# Mutating an antibody Fv against a PemK/MazF family toxin

The target is a type II toxin-antitoxin system PemK/MazF family toxin from Pseudomonadota.

Target sequence: MKRGDFVTITMQGDFGKPRPALVIQANHFSESATVTVLPVTSTLVAAPLLRIKLQPEMENGLQKPSQVMIDKIMTVKREKVGPTFGRLDANVLVEVERCLALFLGIAK

Starting Fv, with heavy (HC) and light (LC) chains each numbered sequentially: VH: QVQLVQSGAEVKKPGSSVKVSCKASGGSLSSYYFHWVRQAPGQGLEWIGRIFPKNDIINYNQKFKGRATITADKSTSTAYMELSSLRSEDTAVYYCARSDKDYIQLLSYWGQGTLVTVSS VL: QIQLTQSPSSLSASVGDRVTITCSASSSYEQLYWYQQKPGKAPKAWIYYIDKLESGVPSRFSGSGSGTDYTLTISSLQPEDFATYYCQQGNYITLTFGGGTKVEIK

In silico complex, binder last:
């Protein structure tokens, strides 16, 4: 898996529906025991800078209109991460990175 | 028009491997999902896995993980599925299929099928 | 992983009968597809995205459903409708077919 990949994550137990997430840790840390991701939701809200809108595309593997959740960054154990099912367009990944930097207070 | 042409029928011994090919013509291989689906005699359809060749993204049915290997060669517009450690219950027709342009889970184009017979 | 339960597994009906096939999903993914397969042939996409007919599919076919429960209906069965019908659904990483319904003409 690589930065910019869409993966599934599972929460508590095996009966949960797989949820999509965007890998955002740098590829240098690919051997880490944990994976840092931004959750992806199909519950769409109007929240500029905190939600990046995505449409379903062959390359991203999304099934319906979705949003990357900038303010919901999370780190999960690698064993909770399912296989890669898609990849974010490089230009949109730059937008995600900019919004994340603004949210974390490191961009000016 | 998109056409998917598969390799010919094979007879295999238990414990061996088989590699089935699927050549796409009339369209690009790299920008679509290609699926492998099998059907044992008198039985239903069983999804094996899929590949998105542009990014080499591969997903497997958990049942076949560790035995099935799905690959693609973009230069020849050919997808492959290899199944190892064959058993008699692997006797089936193996289909390749390409996803729809707009509905990525819809299998719009199908190959003619490849019969693989596993017998002692 | 998605589980699809298709019912009945087979049925026998007369020309002109109304036929209904059901497909129940273990989870709601809000998309479901139907395929028709005749003996010795590859499956054909038949109904897509729950209720949309593929090109060339007769209007006597319809699809409906929501959540986890879906149906394929043939309003007036014709001899050429003899086939096996499969529902199909997927999530982000897997794809699953129902067990199939074989439709036989009496």

All structures and outcomes here are computed predictions, and none has been tested by experiment.

## Design 1: HC Y33V + HC K101L

HC Y33, in CDR-H1, rests on target M58 and hydrogen-bonds to the backbones of M58 and F85, while HC K101 only grazes M58. The mutations bring a large predicted loss against the starting Fv, the initial reference. Valine still meets M58 but makes neither bond, and HC N55 loses contact with target E59. Valine's short, nonpolar side chain is a likely cause.

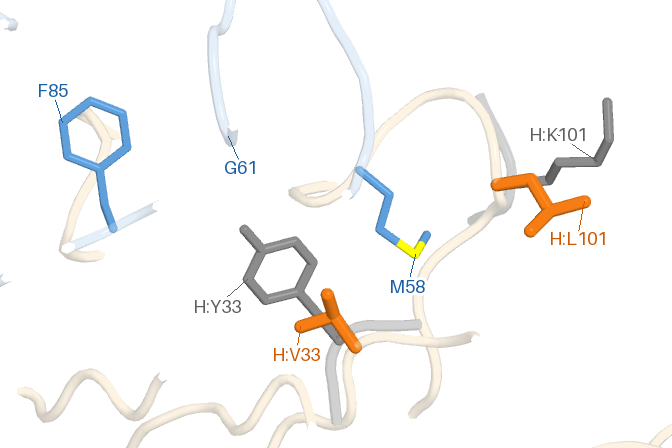
HC Y33V + HC K101L near target M58, G61 and F85, with old side chains gray, new ones orange and target residues blue. Dashes in these pictures mark polar contacts in a single prediction; the discussion ignores those that don't recur across predictions.

## Design 2: HC F52K + LC Y92T

HC F52, in CDR-H2, lies against target M58 and E59, and LC Y92, in CDR-L3, covers target P20, L62, Q63 and F85. The predicted loss is large. The complex cannot be modelled reliably, so the new contacts are unknown. Removing two aromatic rings may sacrifice too much packing.

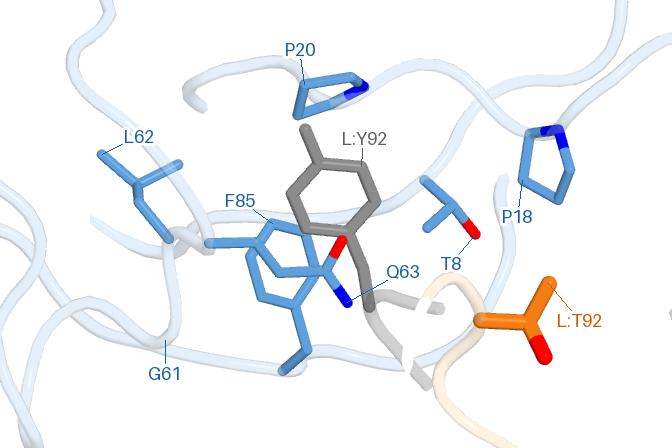
LC Y92T, laid onto the reference pose, near target P20, L62, Q63 and F85.

## Design 3: LC Y29V + LC I93V

LC Y29, in CDR-L1, leans on target K17, and LC I93 touches target T8, P83 and F85. A predicted loss follows. LC V29 has no stable contact, LC S28 loses its backbone bond to K17, and T8 passes from LC 93 to LC Y92. The lost hold on K17 plausibly matters most.

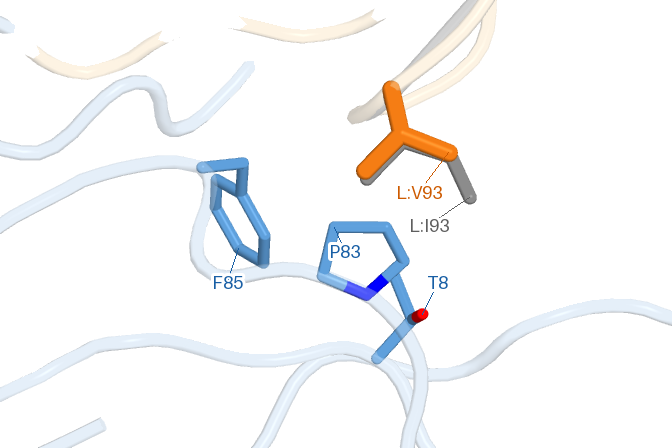
LC I93V beside target T8, P83 and F85.

## Design 4: HC Y33W + LC K52N

HC Y33 bonds to the target backbone at M58 and F85, whereas LC K52, in CDR-L2, has no lasting contact. This pair gives a predicted gain and becomes the reference. Tryptophan keeps its bond and packing at M58 and trades the F85 bond for packing, while HC K54 settles against its salt-bridge partner, target E59. Since LC N52 makes no stable contact, the broader ring is the likelier contributor, though it is not tested alone.

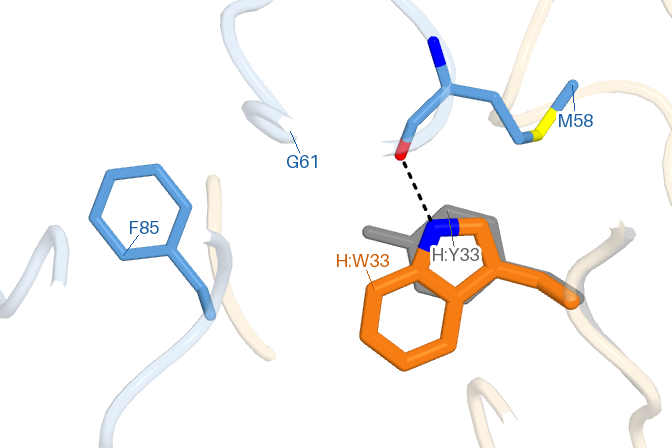
HC Y33W beside target M58, G61 and F85.

## Design 5: HC S99T + LC E30D

HC S99, in CDR-H3, brushes target M58, and LC E30 forms a salt bridge with target K64. The prediction is essentially unchanged, so the reference stays. Threonine now presses on M58, and aspartate keeps the bridge, suggesting that either acid can reach the lysine.

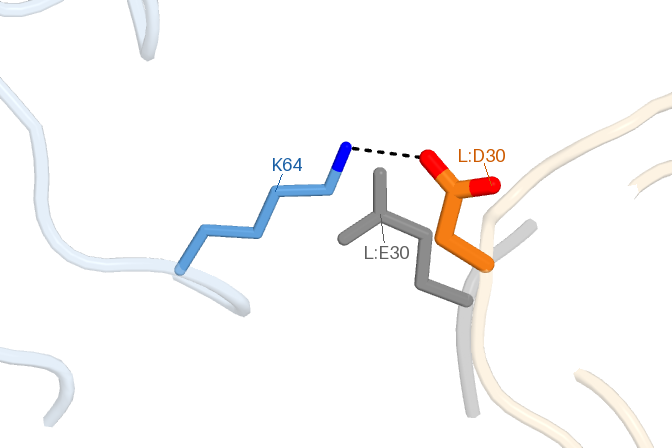
LC E30D beside target K64.

## Design 6: LC E30Q + LC Y92F

LC E30 pairs with target K64, while LC Y92 contacts target P20, L62, Q63 and F85. The result is a large predicted loss. Neutral glutamine lets go of K64, phenylalanine exchanges L62 for target T8, and LC S28 and Y29 both release target K17. The missing charge is a plausible cause, although the missing hydroxyl may contribute.

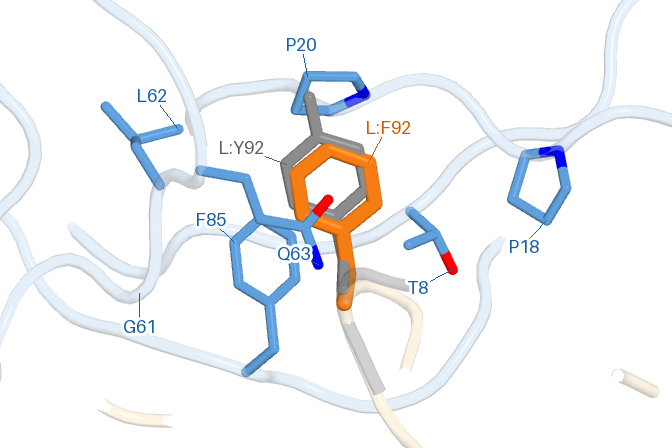
LC Y92F near target T8, P20, L62, Q63 and F85.

## Design 7: HC N59H + LC G90H

HC N59, in CDR-H2, hydrogen-bonds to the backbone of target T84, and LC G90 scarcely reaches target Q63. Together the histidines produce a predicted loss. HC H59 keeps the bond and touches target F85, and LC H90 bonds to Q63. However, HC W33 loses F85, LC N91 its Q63 bond, and LC Y92 target L62. The added bulk seems to displace existing contacts.

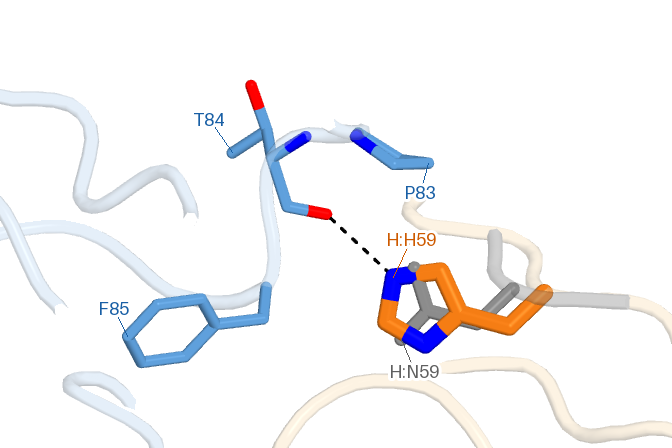
HC N59H beside target P83, T84 and F85.

## Design 8: HC Y32F + LC N91L

HC Y32 touches target M58, and the backbone of LC N91 bonds to target Q63. Predicted binding holds level, and neither mutation is kept. Phenylalanine stays on M58, while leucine gives up the bond and meets target P18. Elsewhere, new contacts such as an LC Q31 bond to Q63 may offset lost ones such as the LC S28 bond to target K17.

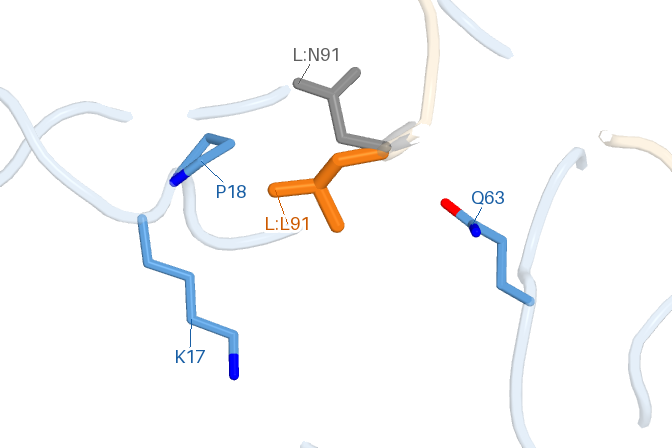
LC N91L near target K17, P18 and Q63.

## Design 9: HC I57N + LC G90N

HC I57 lies across target T84, F85 and G86, where a loop enters a strand, and LC G90 skims target Q63. A large predicted loss results. The asparagines bond to the F85 backbone and Q63 respectively, but HC W33 loses F85, and HC N55 loses target E59 and R87. The new bonds apparently cannot make up for disturbed packing.

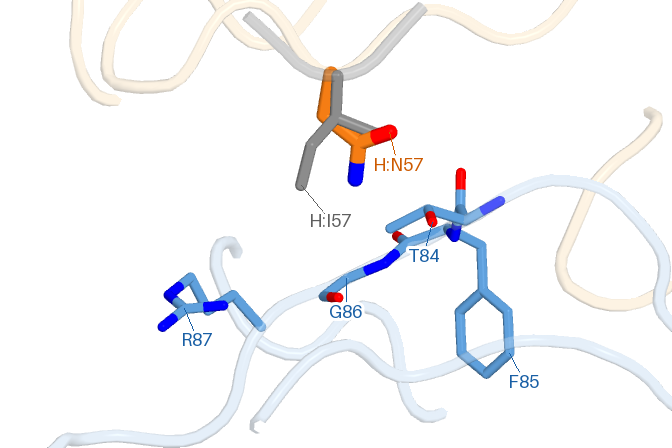
HC I57N along target T84, F85, G86 and R87.

## Design 10: HC Q105H + LC N91S

HC Q105 lightly touches target Q63, to which the LC N91 backbone bonds. There is no appreciable predicted change, and the reference stands. Histidine rests against Q63, and serine preserves the bond, as expected for a main-chain interaction.

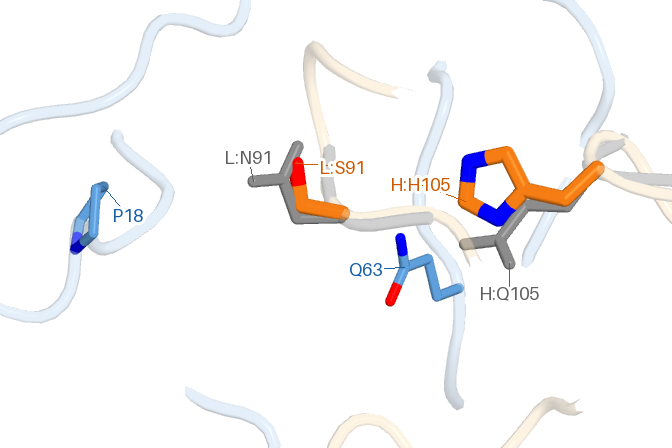
HC Q105H + LC N91S near target P18 and Q63.

## Design 11: HC S31G + HC N59S

HC S31 makes marginal contact with target M58, and HC N59 bonds to the target T84 backbone. The design suffers a large predicted loss. Serine appears too short to keep that bond. Glycine still grazes M58, but it could add to the cost by loosening CDR-H1.

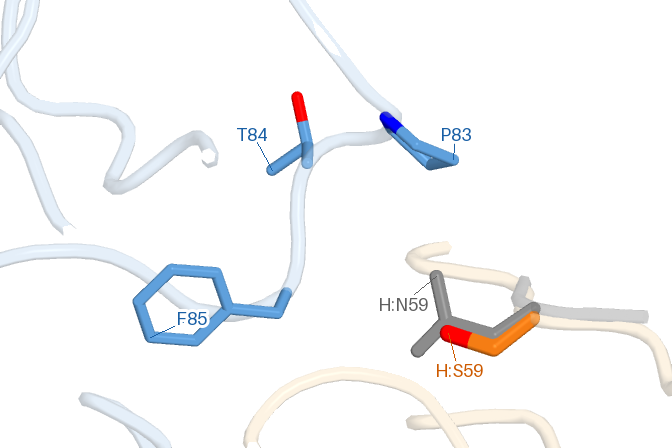
HC N59S beside target P83, T84 and F85.

## Design 12: LC E30D + LC N91D

LC E30 bridges to target K64, and the LC N91 backbone bonds to neighboring Q63. The outcome is a predicted gain, making this the reference. Both interactions persist, and LC I93 regains contact with target T8. Extra negative charge near target K64 and K17 may help, although no new salt bridge appears and LC N91D is not tested alone.

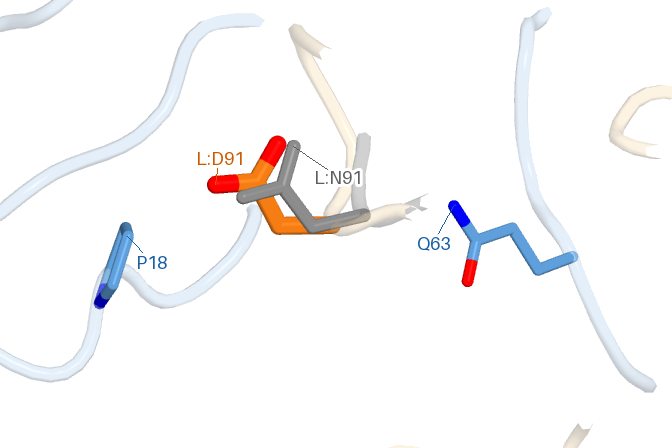
LC N91D near target P18 and Q63.

## Design 13: HC N55D + LC D30S

HC N55 bonds to target E59 and touches R87, while LC D30 pairs with target K64. These mutations lead to a predicted loss. HC D55 gains a salt bridge to R87 but sits close to the like-charged E59. Serine abandons K64, and HC Q105 loses a bond to target Q63. Repulsion and the broken bridge probably outweigh the new pairing.

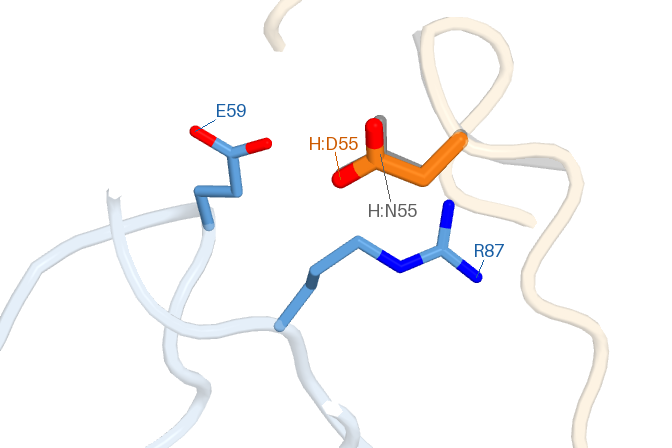
HC N55D beside target E59 and R87.

## Design 14: HC D100G + LC Y92L

HC D100 sits at the fringe of target M58, and LC Y92 covers target P20, L62, Q63 and F85. The prediction hardly moves, and the reference is retained. Glycine remains peripheral, while leucine contacts target T8, P20 and F85. An aliphatic side chain can apparently serve this largely nonpolar patch.

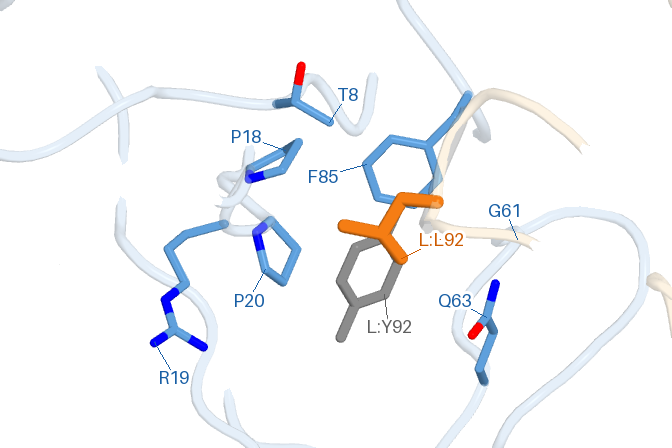
LC Y92L near target T8, P20, Q63 and F85.

## Design 15: HC K101R + LC Y92W

HC K101 just reaches target M58, and LC Y92 occupies the patch around target P20 and F85. This time there is a predicted loss. Arginine stays marginal, and tryptophan swaps target L62 for T8. The tolerated leucine also makes that swap, so the contacts do not explain the result.

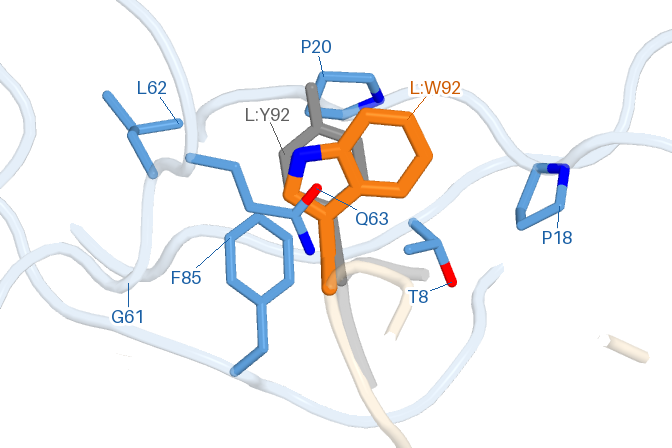
LC Y92W near target T8, P20, L62, Q63 and F85.

## Design 16: HC N55Y + LC I93T

HC N55 contacts target E59 and R87, and LC I93 meets target T8, P83 and F85. With neither gain nor loss predicted, the reference remains. Tyrosine keeps the E59 hydrogen bond and lies against both charged residues, while threonine sheds only T8, which seems dispensable here.

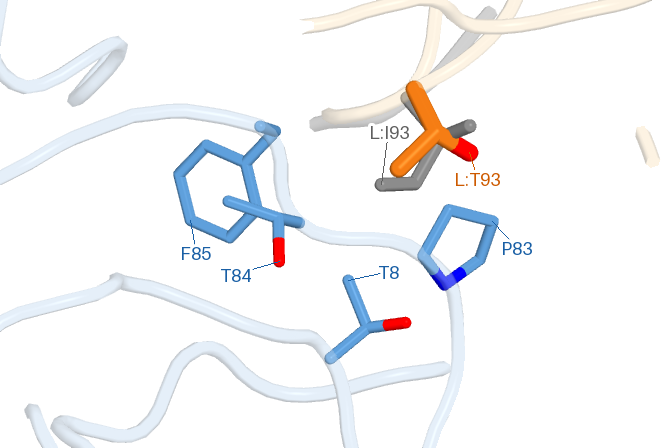
LC I93T near target T8, P83, T84 and F85.

## Design 17: LC Y29R + LC D30S

LC Y29 and D30 each engage a target lysine, K17 and K64 respectively. Replacing them causes a large predicted loss. Arginine puts a positive charge beside K17, serine hardly reaches K64, and the hydrogen bonds from LC S28 and HC Q105 disappear. A more positive CDR-L1 probably suits these lysines poorly.

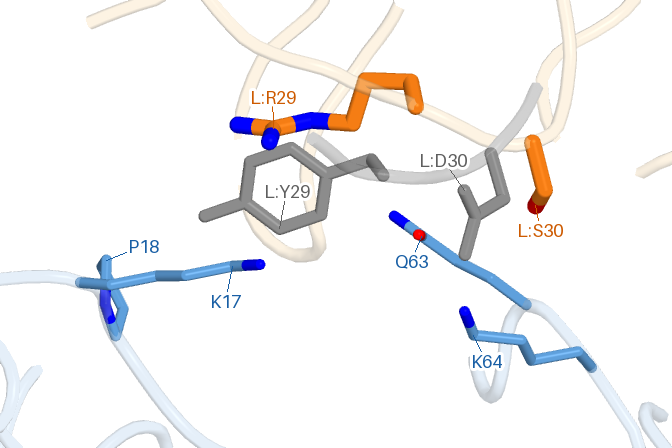
LC Y29R + LC D30S near target K17, P18, Q63 and K64.

## Design 18: HC D102K + LC I93T

HC D102, in CDR-H3, has no persistent target contact, and LC I93 touches target T8, P83 and F85. The pair yields a predicted gain and becomes the reference. Lysine makes no stable contact either, and threonine keeps P83 and F85. The unchanged prediction in design 16 hints that HC D102K contributes, but the contacts offer no explanation.

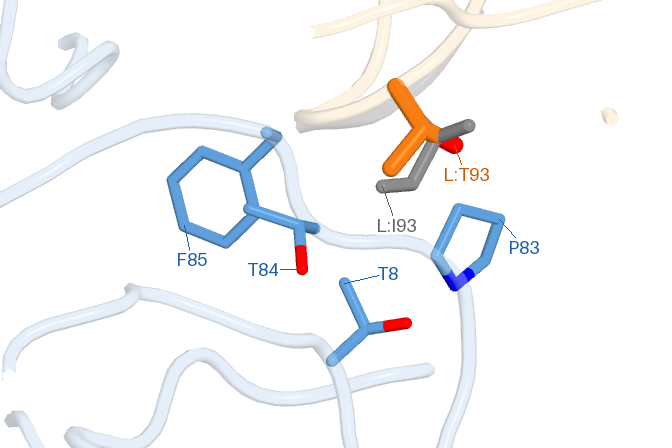
LC I93T beside target T8, P83, T84 and F85.

## The resulting Fv

Design 18 is the best overall, carrying HC Y33W + HC D102K + LC E30D + LC K52N + LC N91D + LC I93T. It shows a large predicted gain over the start, and its interface is modelled with confidence.

Final sequence: VH: QVQLVQSGAEVKKPGSSVKVSCKASGGSLSSYWFHWVRQAPGQGLEWIGRIFPKNDIINYNQKFKGRATITADKSTSTAYMELSSLRSEDTAVYYCARSDKKYIQLLSYWGQGTLVTVSS VL: QIQLTQSPSSLSASVGDRVTITCSASSSYDQLYWYQQKPGKAPKAWIYYIDNLESGVPSRFSGSGSGTDYTLTISSLQPEDFATYYCQQGDYTTLTFGGGTKVEIK

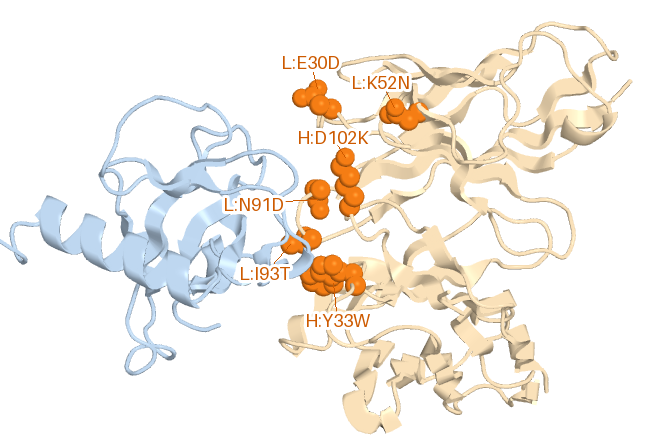
The whole final complex, with the target pale blue, the binder pale orange and side chains that differ from the start as orange spheres.

## What this target wants from a binder

The predictions favor large nonpolar side chains around target M58 and F85, supplied by HC W33, F52, I57 and I104. LC 92 accepts tyrosine or leucine, and threonine suffices at LC 93. Around this core, the favored designs keep an acid at LC 30 for target K64, tyrosine at LC 29 for K17, and asparagine at HC 59 for the T84 backbone. Target E59 is met by HC K54 and a neutral hydrogen-bonding residue at HC 55. LC 91 bonds to target Q63 through its backbone and tolerates several side chains, with aspartate in the best design.

Because the mutations come in pairs, individual warnings are inferences. Predicted losses accompany neutralizing LC 30, shrinking HC 33 or HC 59, making HC 52 or HC 57 polar, enlarging LC G90 or Y92, and placing like charges beside target K17 or E59. New hydrogen bonds appear to be a poor trade when they disturb the packing around target F85.